Student: The target is a GDSL esterase/lipase from the grass family, or possibly one domain of it, and the binder is a 73-residue minibinder.

Target: MKTMSTPLSAEISIPLSKQVRYFAATKAEMEAAVGRGNVSRLLAHSFFLLGVGSNDLFQSTATTQGDVIALYTALISNYTAAITDLYGMGARKFGFISVSPLGCVPAVRVLNATGACNDAMNQIAMGFTATLKSALAGLAPKLPGLVYSLGDSFAALETTFSNPQAAGYENADSACCGSGRLGAEGGYCTRNSKLCTDHDAYVYWDWIHSTQRAAELGAQALFNEGPAQVTAPISFGQLAHER

Starting binder: MDFASLPPRKGAIYIFLPNGKRVLRPPSTDPDDLDDIDPDDPDVDPDIRAIAAIAAVFSEALPPDGLLIVLQA

What is the site like?

Tutor: It is largely hydrophobic. The binder's third strand pairs with the target strand running from Phe47 to Gly51, its helix lies against target Ala215 through Phe223, and a loop reaches target Arg191 and His199. All structures and outcomes here are computed, not measured.

Student: The first candidate combines L6V, A12T and P64D. Is that neutral for predicted binding?

Tutor: Yes, about neutral, so the start remains the running best. All three are loop replacements. Positions 6 and 64 make no lasting contact either way, and Thr12 gives up alanine's packing against target Ile14 and Gln19 at no evident net cost.

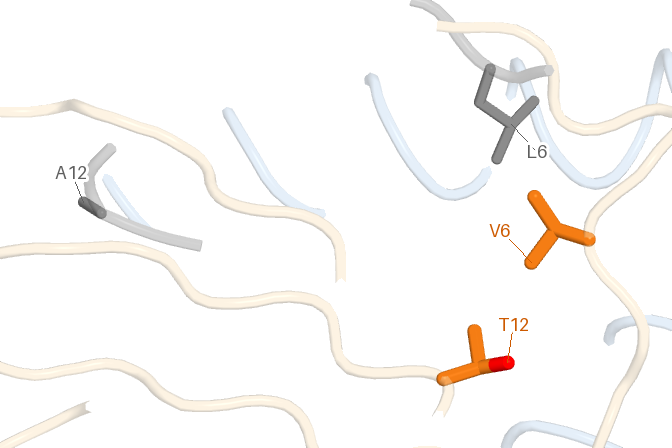
L6V and A12T, with the old binder overlaid on the new pose: old side chains are gray, new ones orange, and target residues, blue elsewhere, are too distant to draw. Throughout, dashed lines are the polar contacts of just the one model drawn; the text goes by what most predictions agree on, which may be fewer bonds.

Student: Is binding impaired by K10D, P39L and A73I?

Tutor: No, it is predicted to be preserved, and the running best stands. Among these loop residues, Leu39 keeps target His199 and adds Gln212, while Ile73 loses alanine's contacts with target Leu16 and Val52 and its backbone bond to Gly51. Position 10 stays peripheral. Gains and losses may cancel.

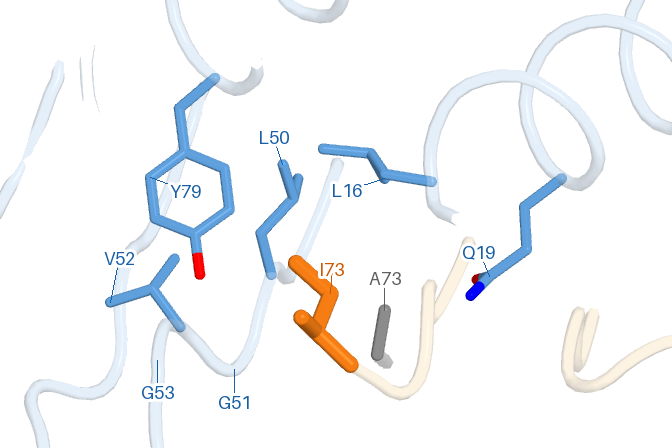
A73I beside target Leu16, Gly51 and Val52.

Student: True or false: F58I, L71F and A73I would cost some binding.

Tutor: False; predicted binding improves, and this becomes the running best. On the third strand, Phe71 trades target Leu16 and a backbone bond to Gly51 for Val20, Phe23, Phe48 and Leu86, plausibly filling that hydrophobic pocket better. Ile73 now packs against target residues including Leu50 and Tyr79, and helix residue Ile58 keeps phenylalanine's partners. No replacement can be credited alone.

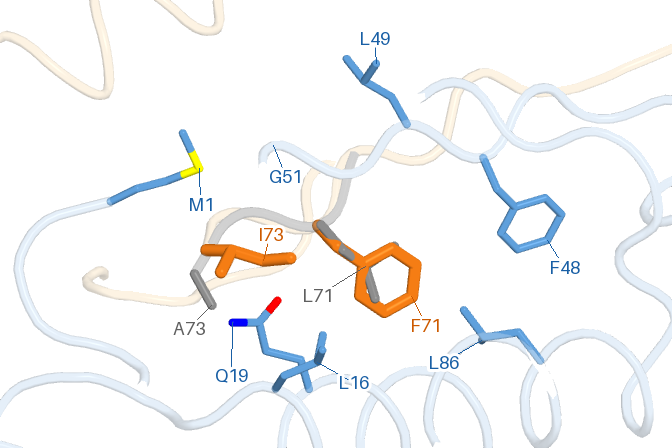
L71F and A73I among target Leu16, Phe48 and Leu86.

Student: What do G11A, L67F and F71Q do to affinity?

Tutor: They lower predicted affinity sharply. The binder shifts, and Gln71 loses most of the ring's packing, suggesting that a polar amide suits this pocket poorly. Loop residue Ala11 loses a backbone hydrogen bond to target Gln19, and strand residue Phe67 loses one to target Ser46.

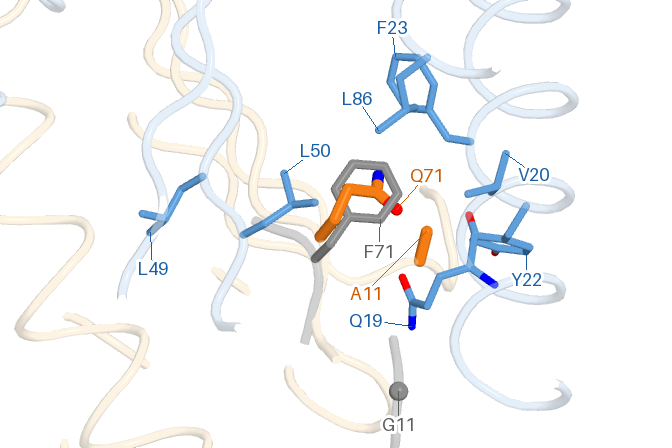
F71Q and G11A near target Gln19, Phe23 and Leu50.

Student: Do K10S, P42F and D43Q leave binding unchanged?

Tutor: No, modelled binding goes down. In the binder's loops, Ser10 loses lysine's contacts with target Ile12 through Ile14, and Phe42 moves from target Thr190 and Arg191 to Trp205. Uncharged Gln43 cannot keep the salt bridge to target Arg191, which may contribute.

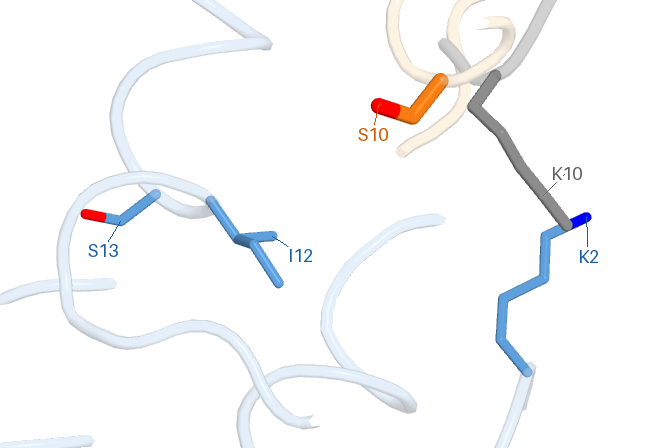
K10S with target Lys2, Ile12 and Ser13.

Student: Are D43Q, I54Y and I73E neutral together?

Tutor: No, they are predicted to be detrimental. Helix residue Tyr54 extends its packing to target Leu222, and Glu73 swaps most of isoleucine's hydrophobic contacts for hydrogen bonds with target Gly53 through Asn55. Gln43 again lacks the salt bridge. The new contacts apparently fail to repay the losses.

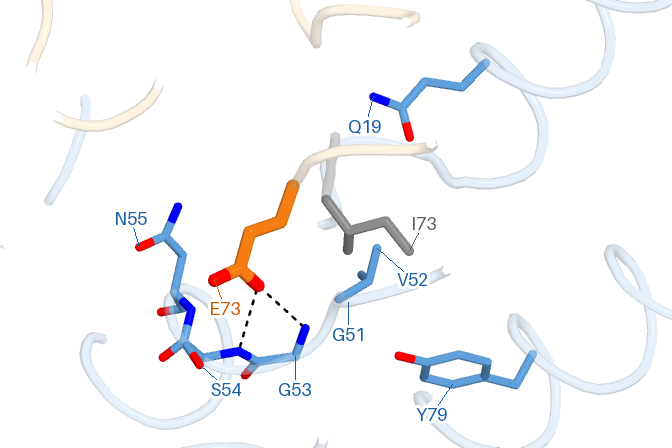
I73E beside target Gly53, Ser54 and Asn55.

Student: Is binding impaired by F3Q, G66A and Q72G?

Tutor: Not at all; it is predicted to be enhanced, and these loop replacements join the running best. Ala66 rests against target His45, which glycine only grazes. Gly72 keeps the backbone bond to target Gln19, binder Ala12 gains one, and position 3 stays off the interface. Binder Lys10 loses contacts, though, so the explanation is incomplete.

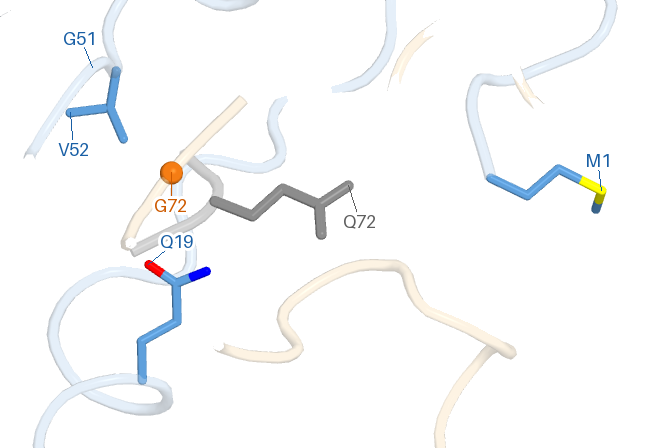
Q72G near target Gln19, Gly51 and Val52.

Student: True or false: P39Q, D40Q and P63N would cost some binding.

Tutor: True, and the predicted loss is large. The binder adopts a different pose, without Pro39's packing or Asp40's hydrogen bond to target His199. Position 63 has only glancing contacts either way. Removing two prolines may loosen the loops, although an earlier candidate tolerates leucine at 39.

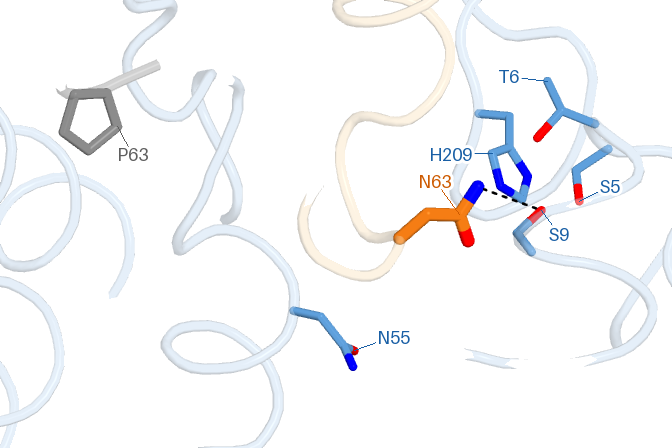
P63N near target Asn55 and His209, with the old binder overlaid on the new pose.

Student: What do P46K, L67M and L68R do to affinity?

Tutor: Computed affinity falls steeply. Helix residue Lys46 loses proline's packing against target Trp205 and His209. As the pose shifts, Met67 loses its packing and strand pairing, and Arg68 only brushes target Phe47. Charges may be poorly suited to these aromatic surfaces.

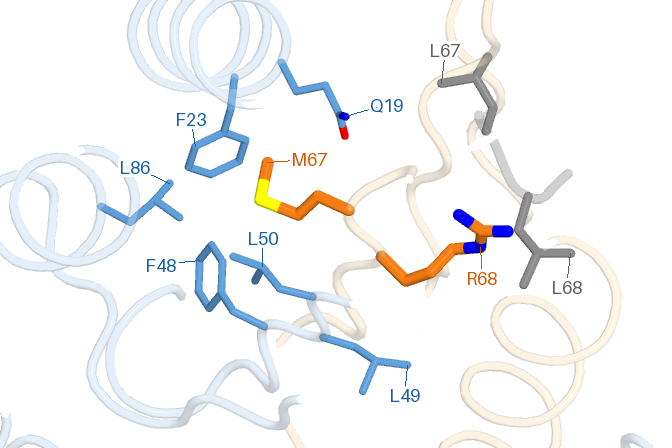
L67M and L68R near target Phe48 and Leu49, with the old binder overlaid on the new pose.

Student: Do P46H, D47N and I69M leave binding unchanged?

Tutor: No, it is expected to go down. In the helix, His46 keeps target Trp205 but loses His209, which binder Asn47 picks up. Strand residue Met69 retains isoleucine's partners. These local changes explain little, but the binder shifts and loses contacts with target Thr26 and His199.

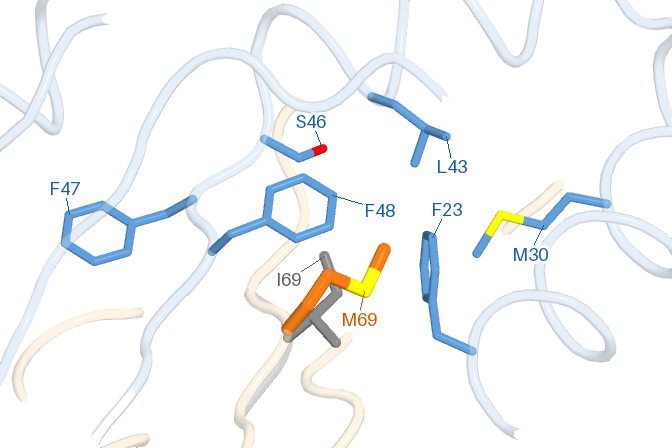
I69M beside target Phe23, Phe47 and Phe48.

Student: Is combining I13Y, D40E and I73V a neutral change?

Tutor: No, it is detrimental to predicted binding. On the first strand, Tyr13 gains hydrogen bonds to target Tyr22 and Thr26 but loses Gln19, and binder Ile15 comes away from target Thr26. The larger ring may disturb that fit. Glu40 still bonds to target His199, and position 73 hardly engages the target with either side chain.

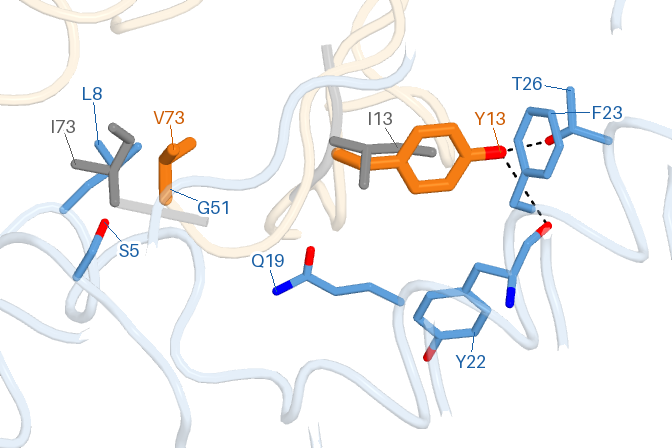
I13Y and I73V with target Tyr22, Thr26 and Gly51.

Student: Is binding impaired by I15H, I58L and I69F?

Tutor: Yes, in the prediction. His15 loses target Thr26, and Leu58 loses target Leu49 and Phe236. Phe69 reaches further, to target Met30 and Leu43, but the binder shifts and its Ile13 loses packing. Extra bulk in one place may unseat neighbouring contacts.

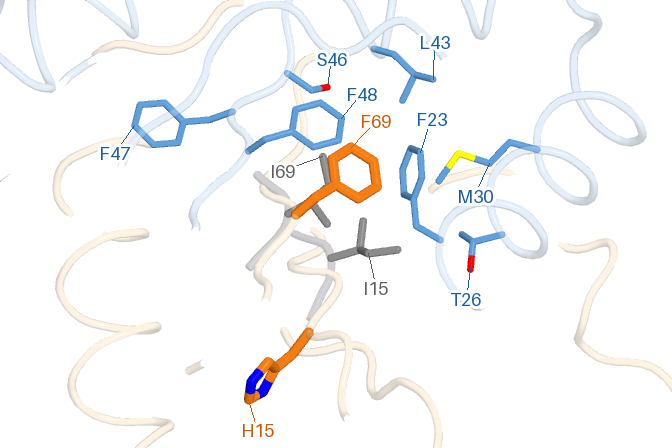
I69F and I15H among target Phe23, Thr26 and Met30.

Student: True or false: D47M, L67R and I69L would cost some binding.

Tutor: True, modelled binding weakens. All three positions keep their contacts, so these offer no explanation. Elsewhere, losses include the salt bridge from binder Arg25 to target Glu29 and the packing of binder Ile15 against target Thr26.

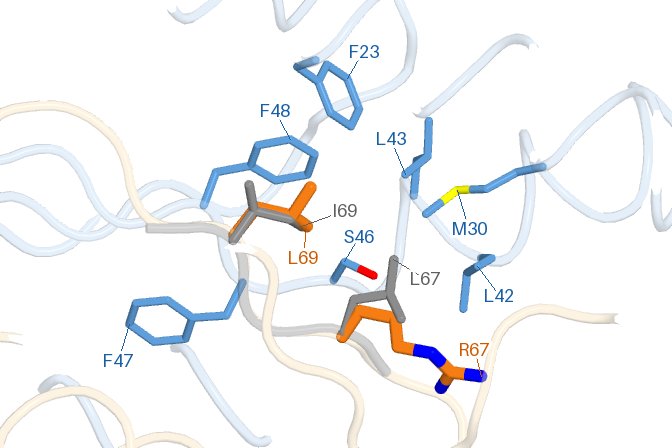
I69L and L67R with target Phe23, Leu42 and Phe47.

Student: What do R25M, P39L and P63Y do to affinity?

Tutor: They are predicted to lower it greatly. On the second strand, Met25 loses both target Thr26 and the Glu29 salt bridge. Leu39 leaves target His199 for Gln212, while Tyr63 gains a hydrogen bond to target His241. The pose shifts, perhaps partly because the charge pair is gone.

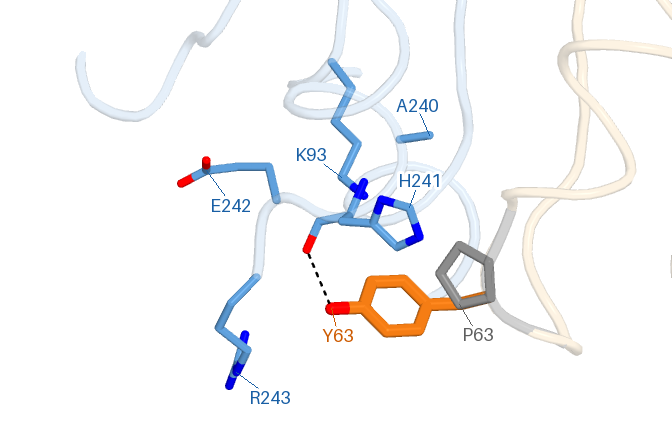
P63Y beside target Ala240 and His241.

Student: Do L62Q, V70P and F71E leave binding unchanged?

Tutor: No, predicted binding drops drastically. No reliable pose emerges, so the new contacts are unknown. In the running best, loop residue Leu62 covers target Phe47, and Val70 lies against target Leu49. Proline probably distorts the pairing strand, and glutamate would bring a charge into the hydrophobic pocket.

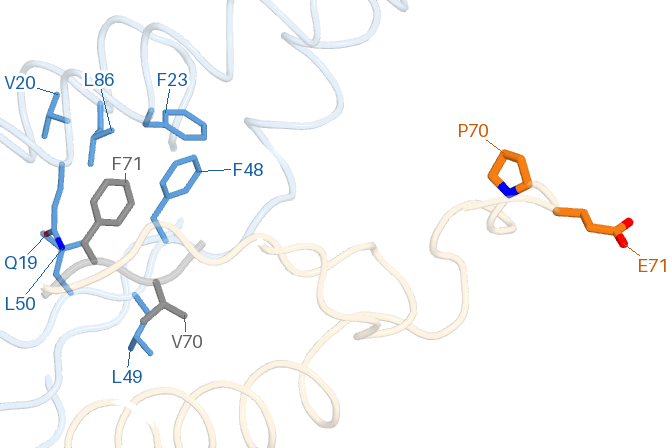
F71E and V70P overlaid on the earlier design's pose, near target Phe23, Leu49 and Leu86.

Student: Are K10R, R25W and A61L neutral as far as binding goes?

Tutor: No, the computed effect is detrimental. Arg10 escapes a like charge at target Lys2, but Trp25 forfeits the salt bridge to target Glu29. Helix residue Leu61 keeps target Phe223 while losing the backbone bond to His241, and the binder shifts. This again hints that binder Arg25 is useful.

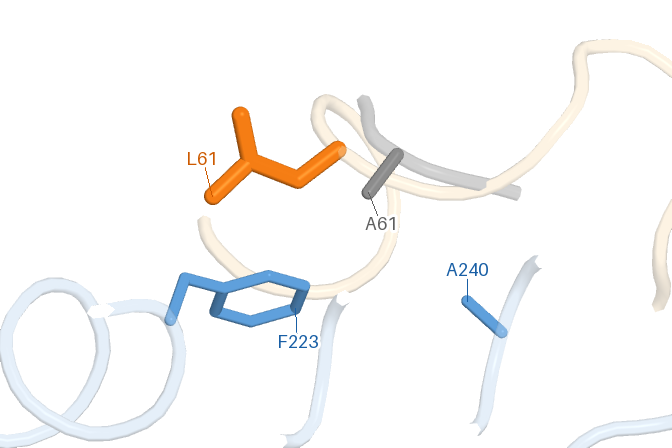
A61L with target Phe223 and Ala240.

Student: Is binding impaired by P26R, I58M and F71L?

Tutor: Yes, it is expected to be impaired. The pose shifts, loop residue Arg26 loses target Tyr22, and Met58 loses target Leu49. Leu71 preserves the strand pairing but misses target Phe23, Phe48 and Leu86, consistent with leucine underfilling the pocket.

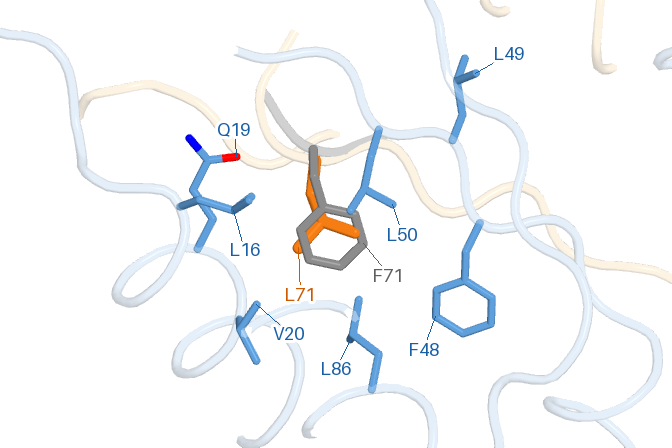
F71L among target Phe48, Leu50 and Leu86.

Student: True or false: P46F, L62F and F71H would cost some binding.

Tutor: True, with a severe predicted loss. The binder cannot be placed with confidence, so any reason is tentative. Histidine is more polar than the pocket-filling phenylalanine, and the new rings may crowd target Trp205 and Phe47, where binder Pro46 and Leu62 otherwise sit.

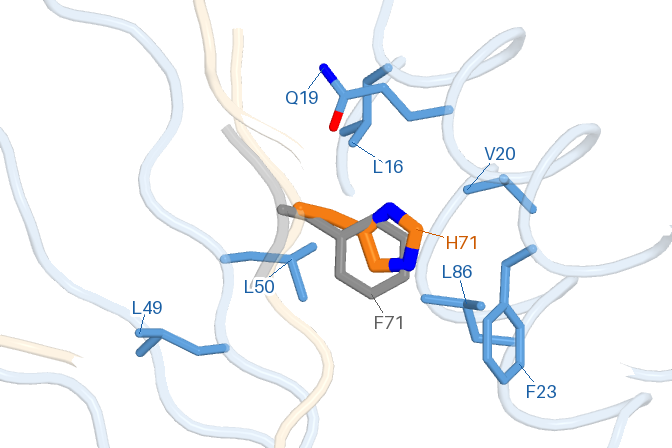
F71H near target Phe23, Leu50 and Leu86.

Student: Which design comes out best overall?

Tutor: The predictions favor the one carrying F58I, L71F and A73I together with F3Q, G66A and Q72G. It ranks above the start, and its interface is modelled with confidence.

Final binder: MDQASLPPRKGAIYIFLPNGKRVLRPPSTDPDDLDDIDPDDPDVDPDIRAIAAIAAVISEALPPDALLIVFGI

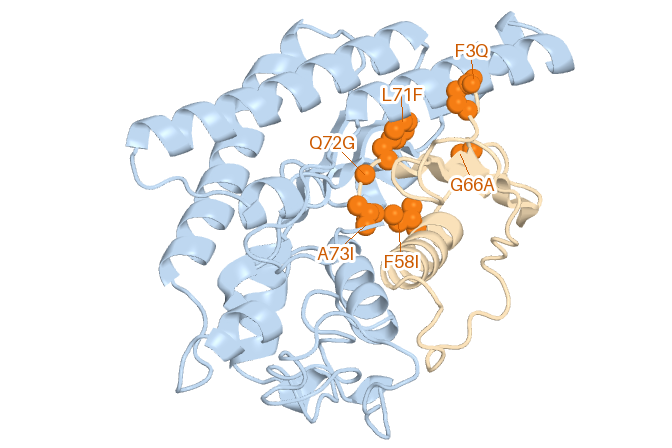
The final complex, with the target pale blue, the binder pale orange and side chains that differ from the start as orange spheres.

Student: What does this target want from a binder?

Tutor: Since the replacements come in groups, preferences at single positions are inferences. The predictions favor a strand whose Leu67, Ile69 and Phe71 pair with the target backbone at Phe47, Leu49 and Gly51, with the binder's phenylalanine filling the pocket by target Phe23, Phe48 and Leu86. They also favor hydrophobic cover around it: binder Ile13 on target Tyr22 and Phe23, binder Val57 and Ile58 on target Phe223, binder Leu62 on target Phe47, and the binder's compact Pro46 on target Trp205.

At the edges, they favor keeping binder Arg25, Asp40 and Asp43 opposite target Glu29, His199 and Arg191, respectively. They disfavor candidates that put polar residues at binder position 71, place proline in the pairing strand, remove those salt bridges, or add bulk that gains local contacts while shifting the rest of the binder.